# Substitutions in a minibinder against a DUF4406 domain-containing protein

The target, a DUF4406 domain-containing protein: MNRIYIAGPMSGVPGLNYPEFNSVAKGLRELGYHVENPAENTPPTCGSWEGYMRLAVAQLVTCDEIHMLRGWRQSRGALVEHRLAVDLGLLVSGAPA

The starting minibinder, 63 residues long: GVDAKEILKKVFPSLADAVERPGFPPLVVEHDGKWYVIVLDRAFEITEEAARAIKRRLERLSQ

Predicted starting complex, target first:
Amino acid sequence: MNRIYIAGPMSGVPGLNYPEFNSVAKGLRELGYHVENPAENTPPTCGSWEGYMRLAVAQLVTCDEIHMLRGWRQSRGALVEHRLAVDLGLLVSGAPA
Amino acid sequence: GVDAKEILKKVFPSLADAVERPGFPPLVVEHDGKWYVIVLDRAFEITEEAARAIKRRLERLSQ
């Protein structure tokens, strides 16, 4: 029943952190989570940062927890997701910094 | 990204100057049939379903 969203840096080098997102998603699913993994999303039609963030917000608001990957403080998208999750009372796990 | 201040000037003018302050809380607004969530001085267009989910969570936290 617990739904968890994975947040962290995805931009920069294509595919840089997709393996980390997918590995963490696999582990969380094995623990019984329903995982919202943005690395598995179909890219938005517009391709813009705003389009990606719209998808992220839609997923995040259905979740009970957010899991932060290493380097998330260096990602503007992950900072927005973290702030929203904290203010919505989601449980936070993963990398502190 | 759409500047949250532009949206707020239309919907909640009294909050438009405050949105740029650190610690401004997330806010859900409707404007011209569209829904937005305002986070860290940015406005993201969202679905009505997402807007309702955010509002329900914020209401529960205020109890």
């Amino acid at each position: 029943m617990n739904r968890i969203y994975i947040a962290g840096p995805m931009s920069g080098v294509p595919g840089l952190n997709y393996p980390e997102f997918n590995s963490v998603a696999k582990g969380l699913r094995e623990l019984g989570y329903h995982v919202e993994n943005p690395a598995e999303n179909t890219p938005p039609t517009c391709g813009s940062w705003e389009g990606y963030m719209r998808l992220a917000v839609a997923q995040l608001v259905t979740c009970d927890e957010i899991h932060m990957l290493r380097g998330w403080r260096q990602s503007r998208g992950a900072l927005v997701e973290h702030r929203l999750a904290v203010d919505l009372g989601l449980l936070v796990s993963g990398a502190p910094a | 990204g759409v500047d949250a201040k532009e949206i707020l000037k239309k919907v909640f003018p009294s909050l438009a100057d405050a949105v740029e302050r650190p610690g401004f809380p997330p806010l859900v607004v409707e404007h011209d049939g569209k829904w937005y969530v305002i986070v860290l001085d940015r406005a993201f267009e969202i679905t009505e379903e997402a807007a309702r989910a955010i509002k329900r969570r914020l209401e529960r936290l205020s109890q």

The site lay mostly on the target's helices, where W49, M53, V57, V61, L79, V80, L84 and L88 formed a nonpolar surface, accompanied by the charged E50, R54, R83 and D87. The binder faced it with its loops, two strands and third helix.

All structures and binding changes described here were computed, and none was checked by experiment. Each round was compared with the parent sequence, meaning the best design up to that point.

## Round 1: L61A

L61A was predicted to be harmless but brought no gain, so it was not kept. In the binder's third helix, leucine had rested against target L88 and G89, whereas alanine only grazed target D87. Binder L58 gained contact with that aspartate, perhaps compensating.

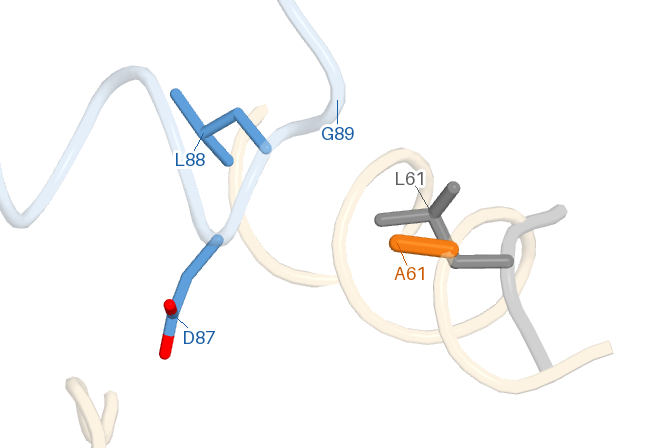
L61A near target D87, L88 and G89, with the old side chain gray, the new one orange and target residues blue. Here and below, any dashes link polar atoms that lie close in one sampled model; the text follows the consensus of the predictions, so the two can differ.

## Round 2: L40K

L40K underperformed the parent sequence in silico. This loop leucine had lain against target V80 and R83, and the variant could not be placed reliably. Lysine probably suited the spot poorly, bringing positive charge beside a valine and an arginine.

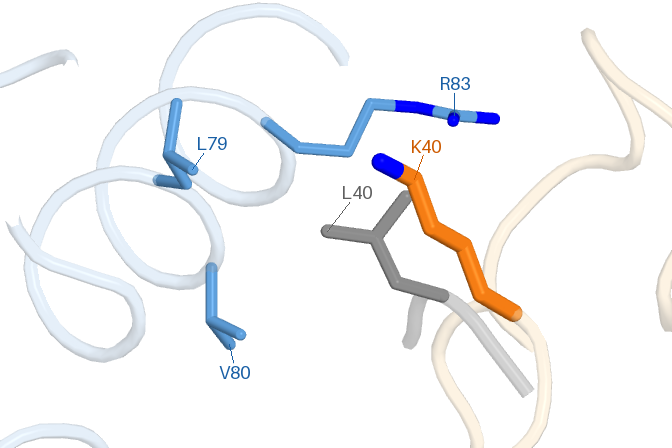
L40K overlaid on the parent's pose, with target L79, V80 and R83.

## Round 3: I54E

I54E was predicted to be harmful. The isoleucine, in the third helix, had contacted target V61 and L88, but glutamate gave no dependable model of the complex. The cost of burying a carboxylate between nonpolar side chains is a likely reason.

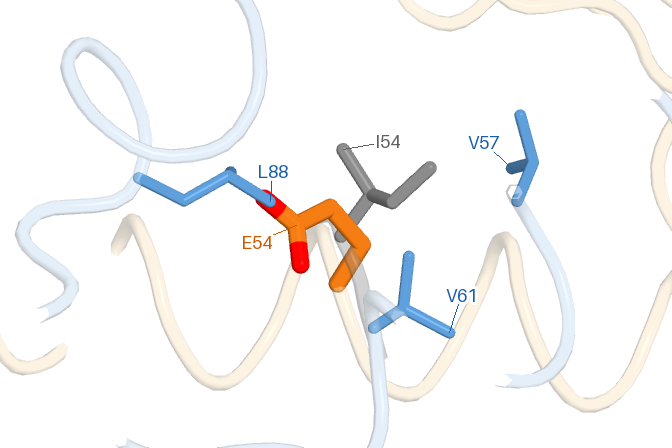
I54E overlaid on the parent's pose, with target V57, V61 and L88.

## Round 4: F44M

F44M underperformed in silico. From the third strand, phenylalanine had nestled against target W49, M53 and V80; with methionine, the binder's placement was uncertain. Both residues are hydrophobic, suggesting that the broad, rigid ring itself mattered.

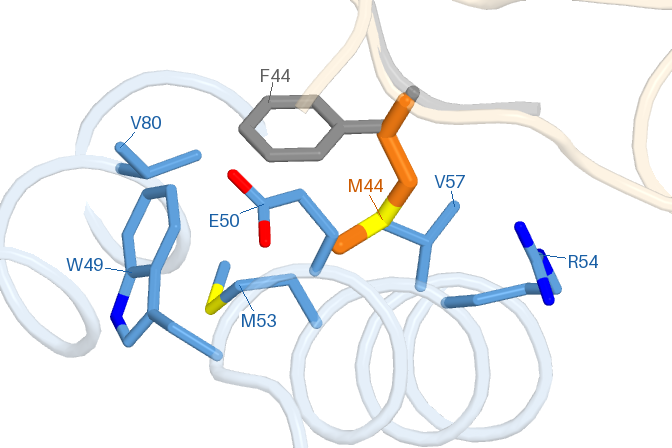
F44M overlaid on the parent's pose, with target residues including W49, M53 and V80.

## Round 5: E45P

E45P was computed to be neutral and was not adopted. The third-strand glutamate had leaned on target R54, forming a salt bridge and a backbone hydrogen bond. Proline touched target E50 instead, so those polar links appeared dispensable.

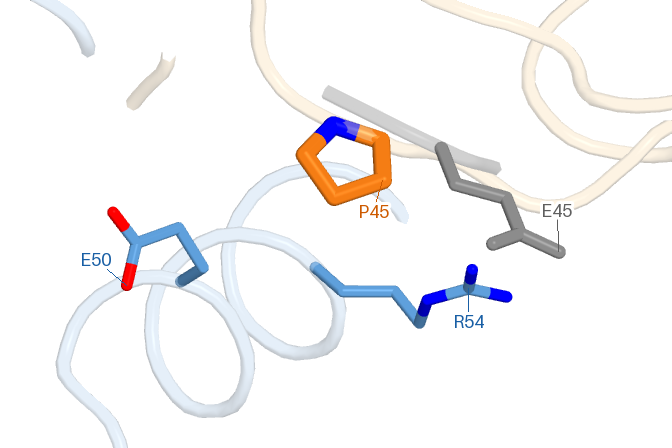
E45P with target E50 and R54.

## Round 6: G23W

G23W made little difference in silico, and the parent sequence stood. Glycine and tryptophan alike only brushed target R83 from this loop, so the large ring apparently found nothing useful to cover.

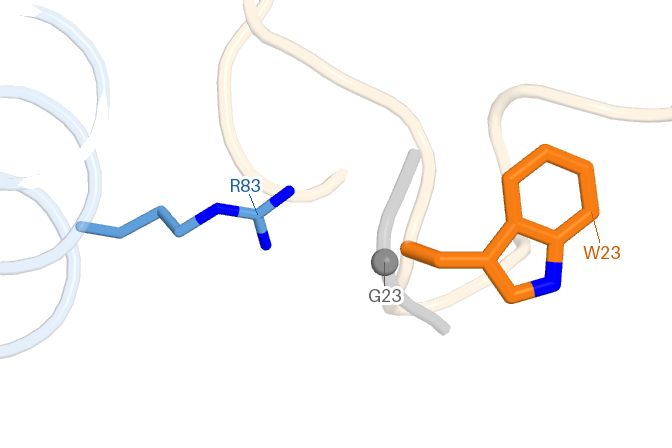
G23W with target R83.

## Round 7: P26V

P26V outperformed the parent sequence by a wide margin in silico and was carried forward. Valine preserved this loop's contacts with target L84 and D87 and added a backbone hydrogen bond to D87. Unlike proline, valine has a backbone NH to donate, which may explain the gain.

Elsewhere, binder V37, V39 and L40 picked up target V57, L84 and L79, respectively, while binder E45 and R57 lost their salt bridges.

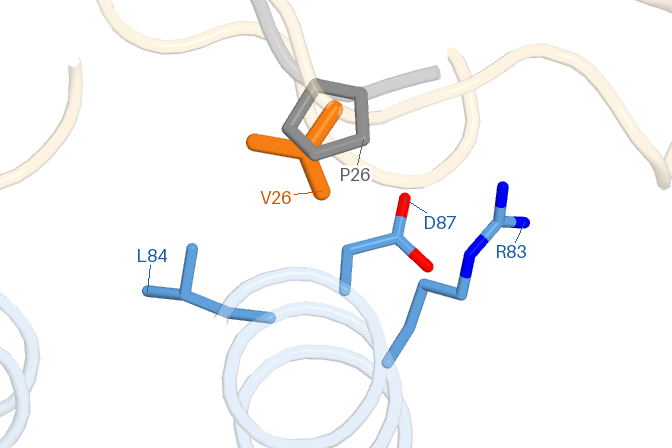
P26V with target R83, L84 and D87.

## Round 8: V26M

V26M underperformed the new parent sequence in silico. Methionine still met target L84 and D87 and also reached L88, but the backbone hydrogen bond disappeared, as did contact between binder V39 and target L84. The longer side chain may have nudged the loop out of position.

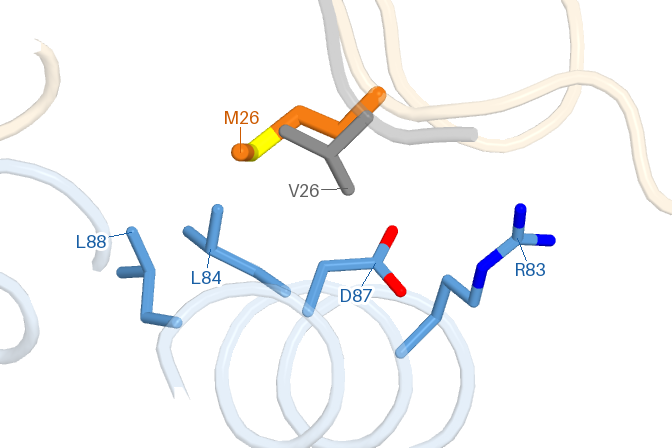
V26M with target R83, L84, D87 and L88.

## Round 9: S14A + V26F + H31F

S14A + V26F + H31F was predicted to be very harmful, and no trustworthy arrangement emerged. Binder S14, in the second helix, and H31, in the first strand, had made no consistent target contact, whereas V26 had engaged target L84 and D87. Crowding at position 26 would fit the methionine result, but the substitutions were not separated.

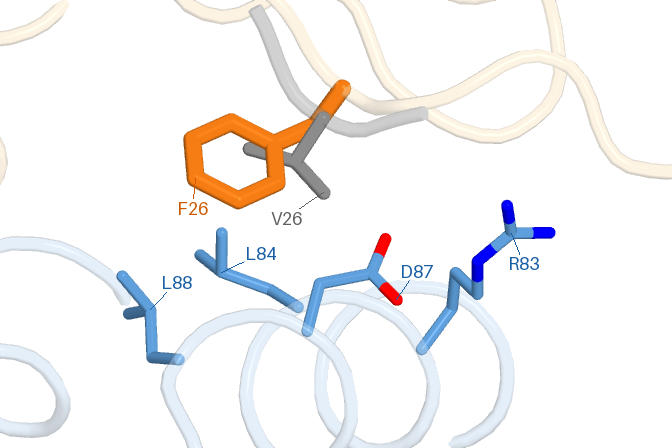
V26F with target R83, L84, D87 and L88.

## Round 10: I54L

I54L underperformed in silico. Leucine touched target V61 and L88 just as isoleucine had, so the direct contacts did not explain the result. Binder L58 gained target D87 while binder V39 lost target L84, hinting that different branching shifted the fit.

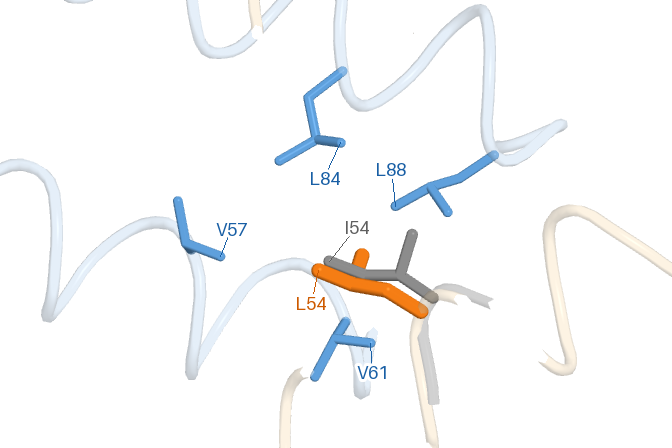
I54L with target V57, V61, L84 and L88.

## Round 11: R57K

R57K was predicted to be harmless, without displacing the parent sequence. From the third helix, arginine had hydrogen-bonded to the backbone of target V61 and C63 and lain against L88. Lysine retained the bond to C63 and contacted target V61, L88 and L90, so another long chain tipped with a donor seemed adequate.

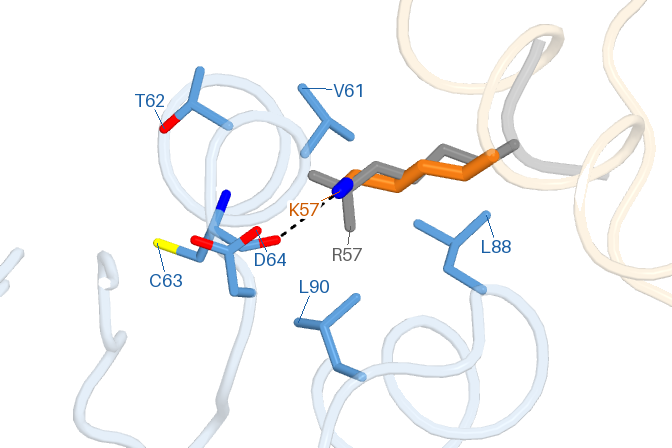
R57K with target residues including V61, C63, L88 and L90.

## Round 12: L40Y

With L40Y, the binder underperformed in silico. Tyrosine kept leucine's contacts with target V80 and R83 but not L79, and binder V39 parted from target L84. Together with L40K, this suggested a preference for a medium-sized nonpolar side chain.

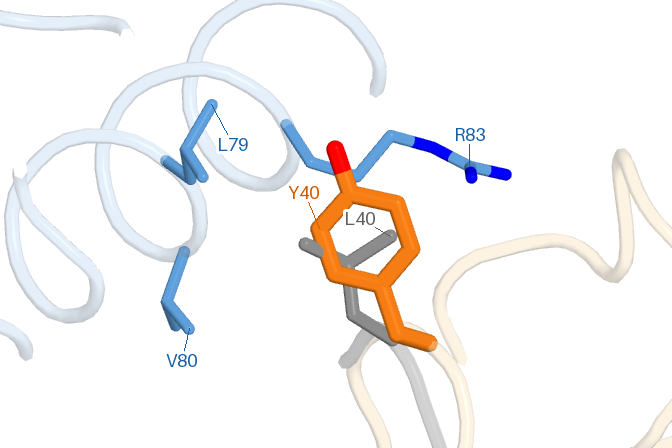
L40Y with target L79, V80 and R83.

## Round 13: R57A

R57A was predicted to be severely harmful. Alanine lost the hydrogen bonds to the backbone of target V61 and C63 and scarcely reached L88. Binder V37 and I46 also lost target V57, and binder A53 lost target V61. A long side chain here may therefore have anchored a wider stretch of interface.

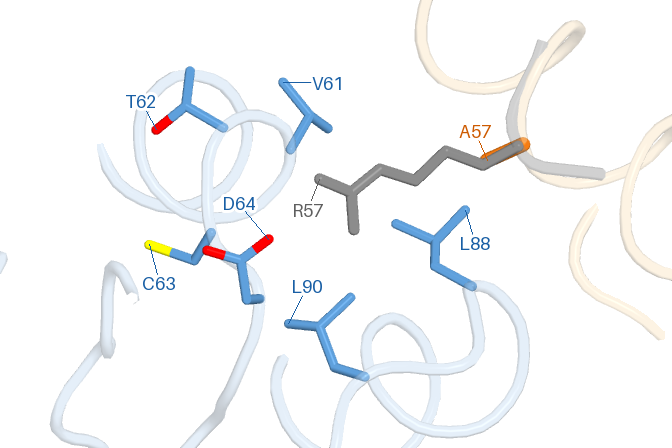
R57A with target residues including V61, C63 and L88.

## Round 14: P22A

P22A greatly underperformed in silico. The loop proline's backbone had hydrogen-bonded to target R83, whereas alanine made no lasting contact. Binder L40 and I46 also lost target L79 and V57, respectively. Alanine has the same carbonyl, so proline's contribution was probably to hold the loop in shape.

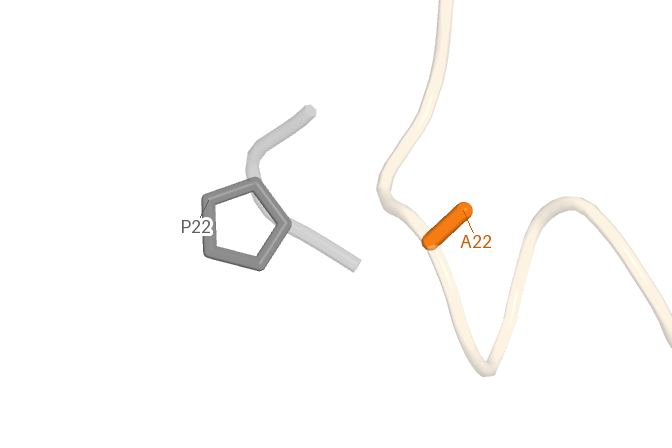
P22A, with the old binder overlaid on the new pose and no target residue near enough to draw.

## Round 15: L40E + K55E + R57Y

L40E + K55E + R57Y was computed to be highly harmful and left the binding geometry unresolved. Glutamate replaced the leucine beside target L79, V80 and R83, and tyrosine replaced the arginine bonded to the target backbone. Either could have been costly. Binder K55, in the third helix, had lacked a regular target partner, although its role was not isolated.

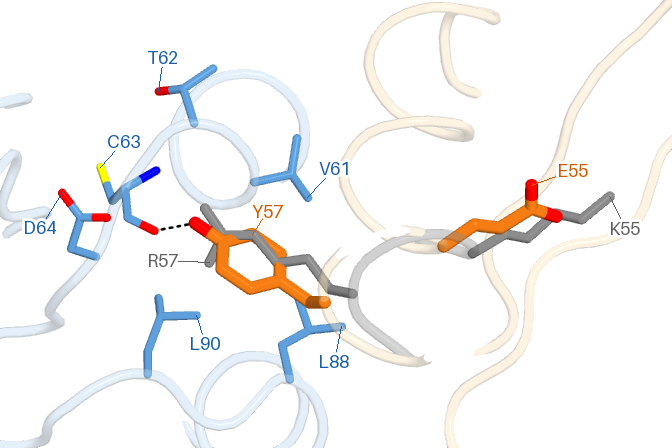
R57Y and K55E with target residues including V61, C63 and L88.

## Round 16: A50V

A50V outperformed in silico and joined P26V in the parent sequence. Alanine, in the third helix, had made no persistent contact, while valine reached target A58 and V61. The added nonpolar bulk plausibly filled a gap, outweighing the lost contact between binder I46 and target V57.

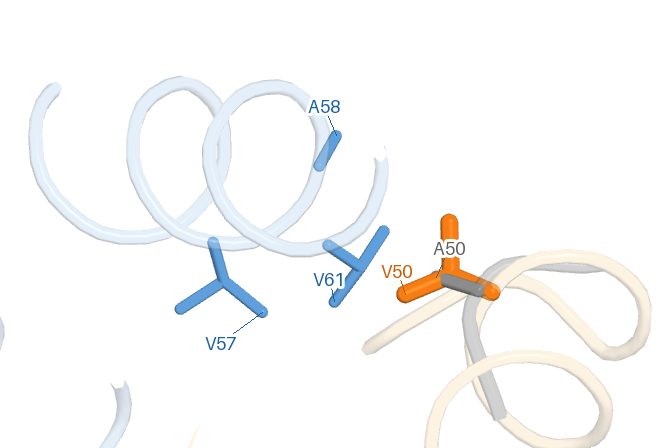
A50V with target V57, A58 and V61.

## Round 17: V39Y + F44K + R57K

V39Y + F44K + R57K underperformed heavily in silico, yielding no reliable complex. Binder V39, in the second strand, had fitted against target V80, R83 and L84, and binder F44 against target W49, M53 and V80. Because R57K alone had been tolerated, bulk at 39 or charge at 44 was the likelier cause.

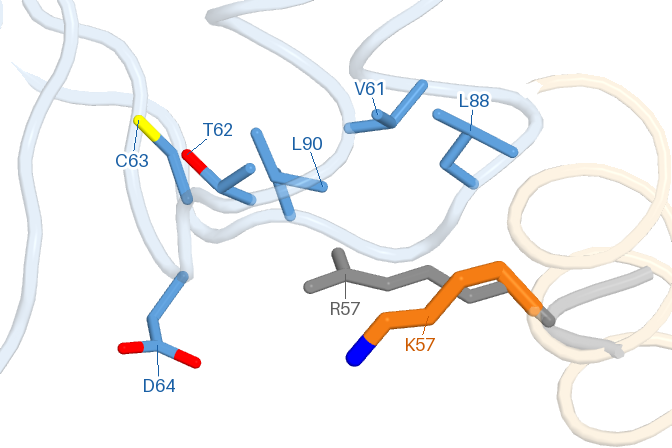
R57K overlaid on the parent's pose, with target residues including V61, C63 and L88.

## Round 18: G23D + R57K + L61A

G23D + R57K + L61A was predicted to be helpful, and all three were kept. Where glycine had only skimmed target R83, aspartate formed a backbone hydrogen bond to it, and its negative charge may also have suited that arginine. Lysine preserved the bonds to the backbone of target V61 and C63, while alanine largely withdrew from target L88 and G89. Binder L58 gained target D87, and binder G1 and V50 lost target E50 and V61, respectively.

R57K and L61A had each been neutral in earlier parents, but G23D was never tried alone, so the credit belonged to the combination.

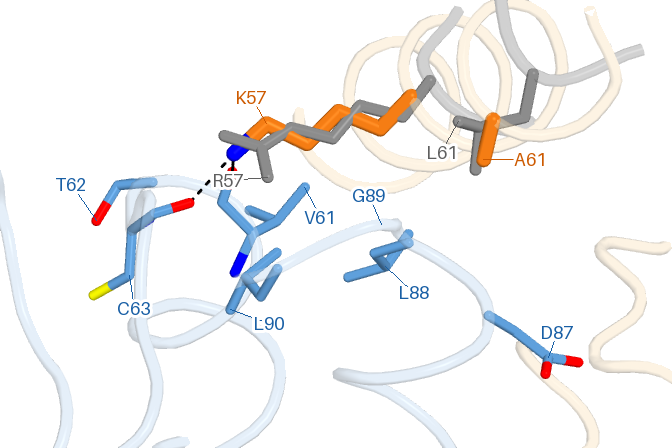
R57K and L61A with target residues including V61, C63, L88 and G89.

## The final design

The best design carried G23D + P26V + A50V + R57K + L61A and far outperformed the start in silico, with a confidently modelled interface.

Its sequence: GVDAKEILKKVFPSLADAVERPDFPVLVVEHDGKWYVIVLDRAFEITEEVARAIKRKLERASQ

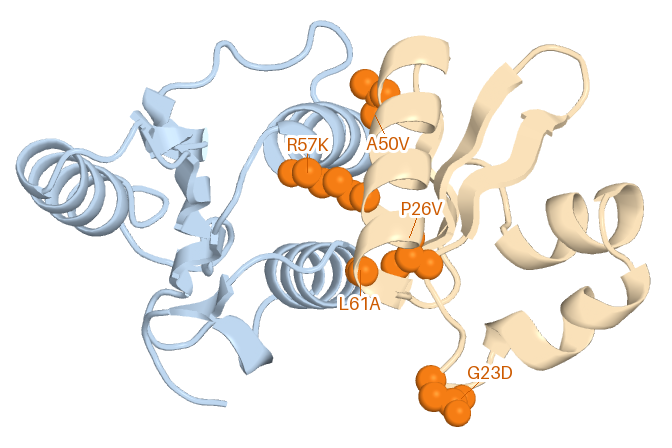
The final complex, with the target pale blue, the binder pale orange and side chains that differ from the start as orange spheres.

## What this target wants from a binder

The predictions favored closely fitted nonpolar side chains: an aromatic ring at binder position 44 against target W49, M53 and V80, leucine at 40 against target L79 and V80, isoleucine at 54 against target V61, and valine at 50 beside target A58. Binder V37, V39, A53 and L58 extended this surface, though none was varied alone.

They also favored hydrogen bonds involving backbone atoms. Binder P22, D23 and F24 presented their backbone to target R83, with proline preferred over alanine at 22, and a compact valine at 26 bonded to target D87. Position 57 called for a long donor, arginine or lysine, to reach the backbone of target V61 and C63.

Binder positions 23, 45 and 61 tolerated change. The predictions argued against charge at 40 or 54, larger side chains at 26 or 40, and alanine at 22 or 57. Even the conservative I54L and F44M were disfavored, suggesting that this surface called for a matching shape as well as hydrophobicity.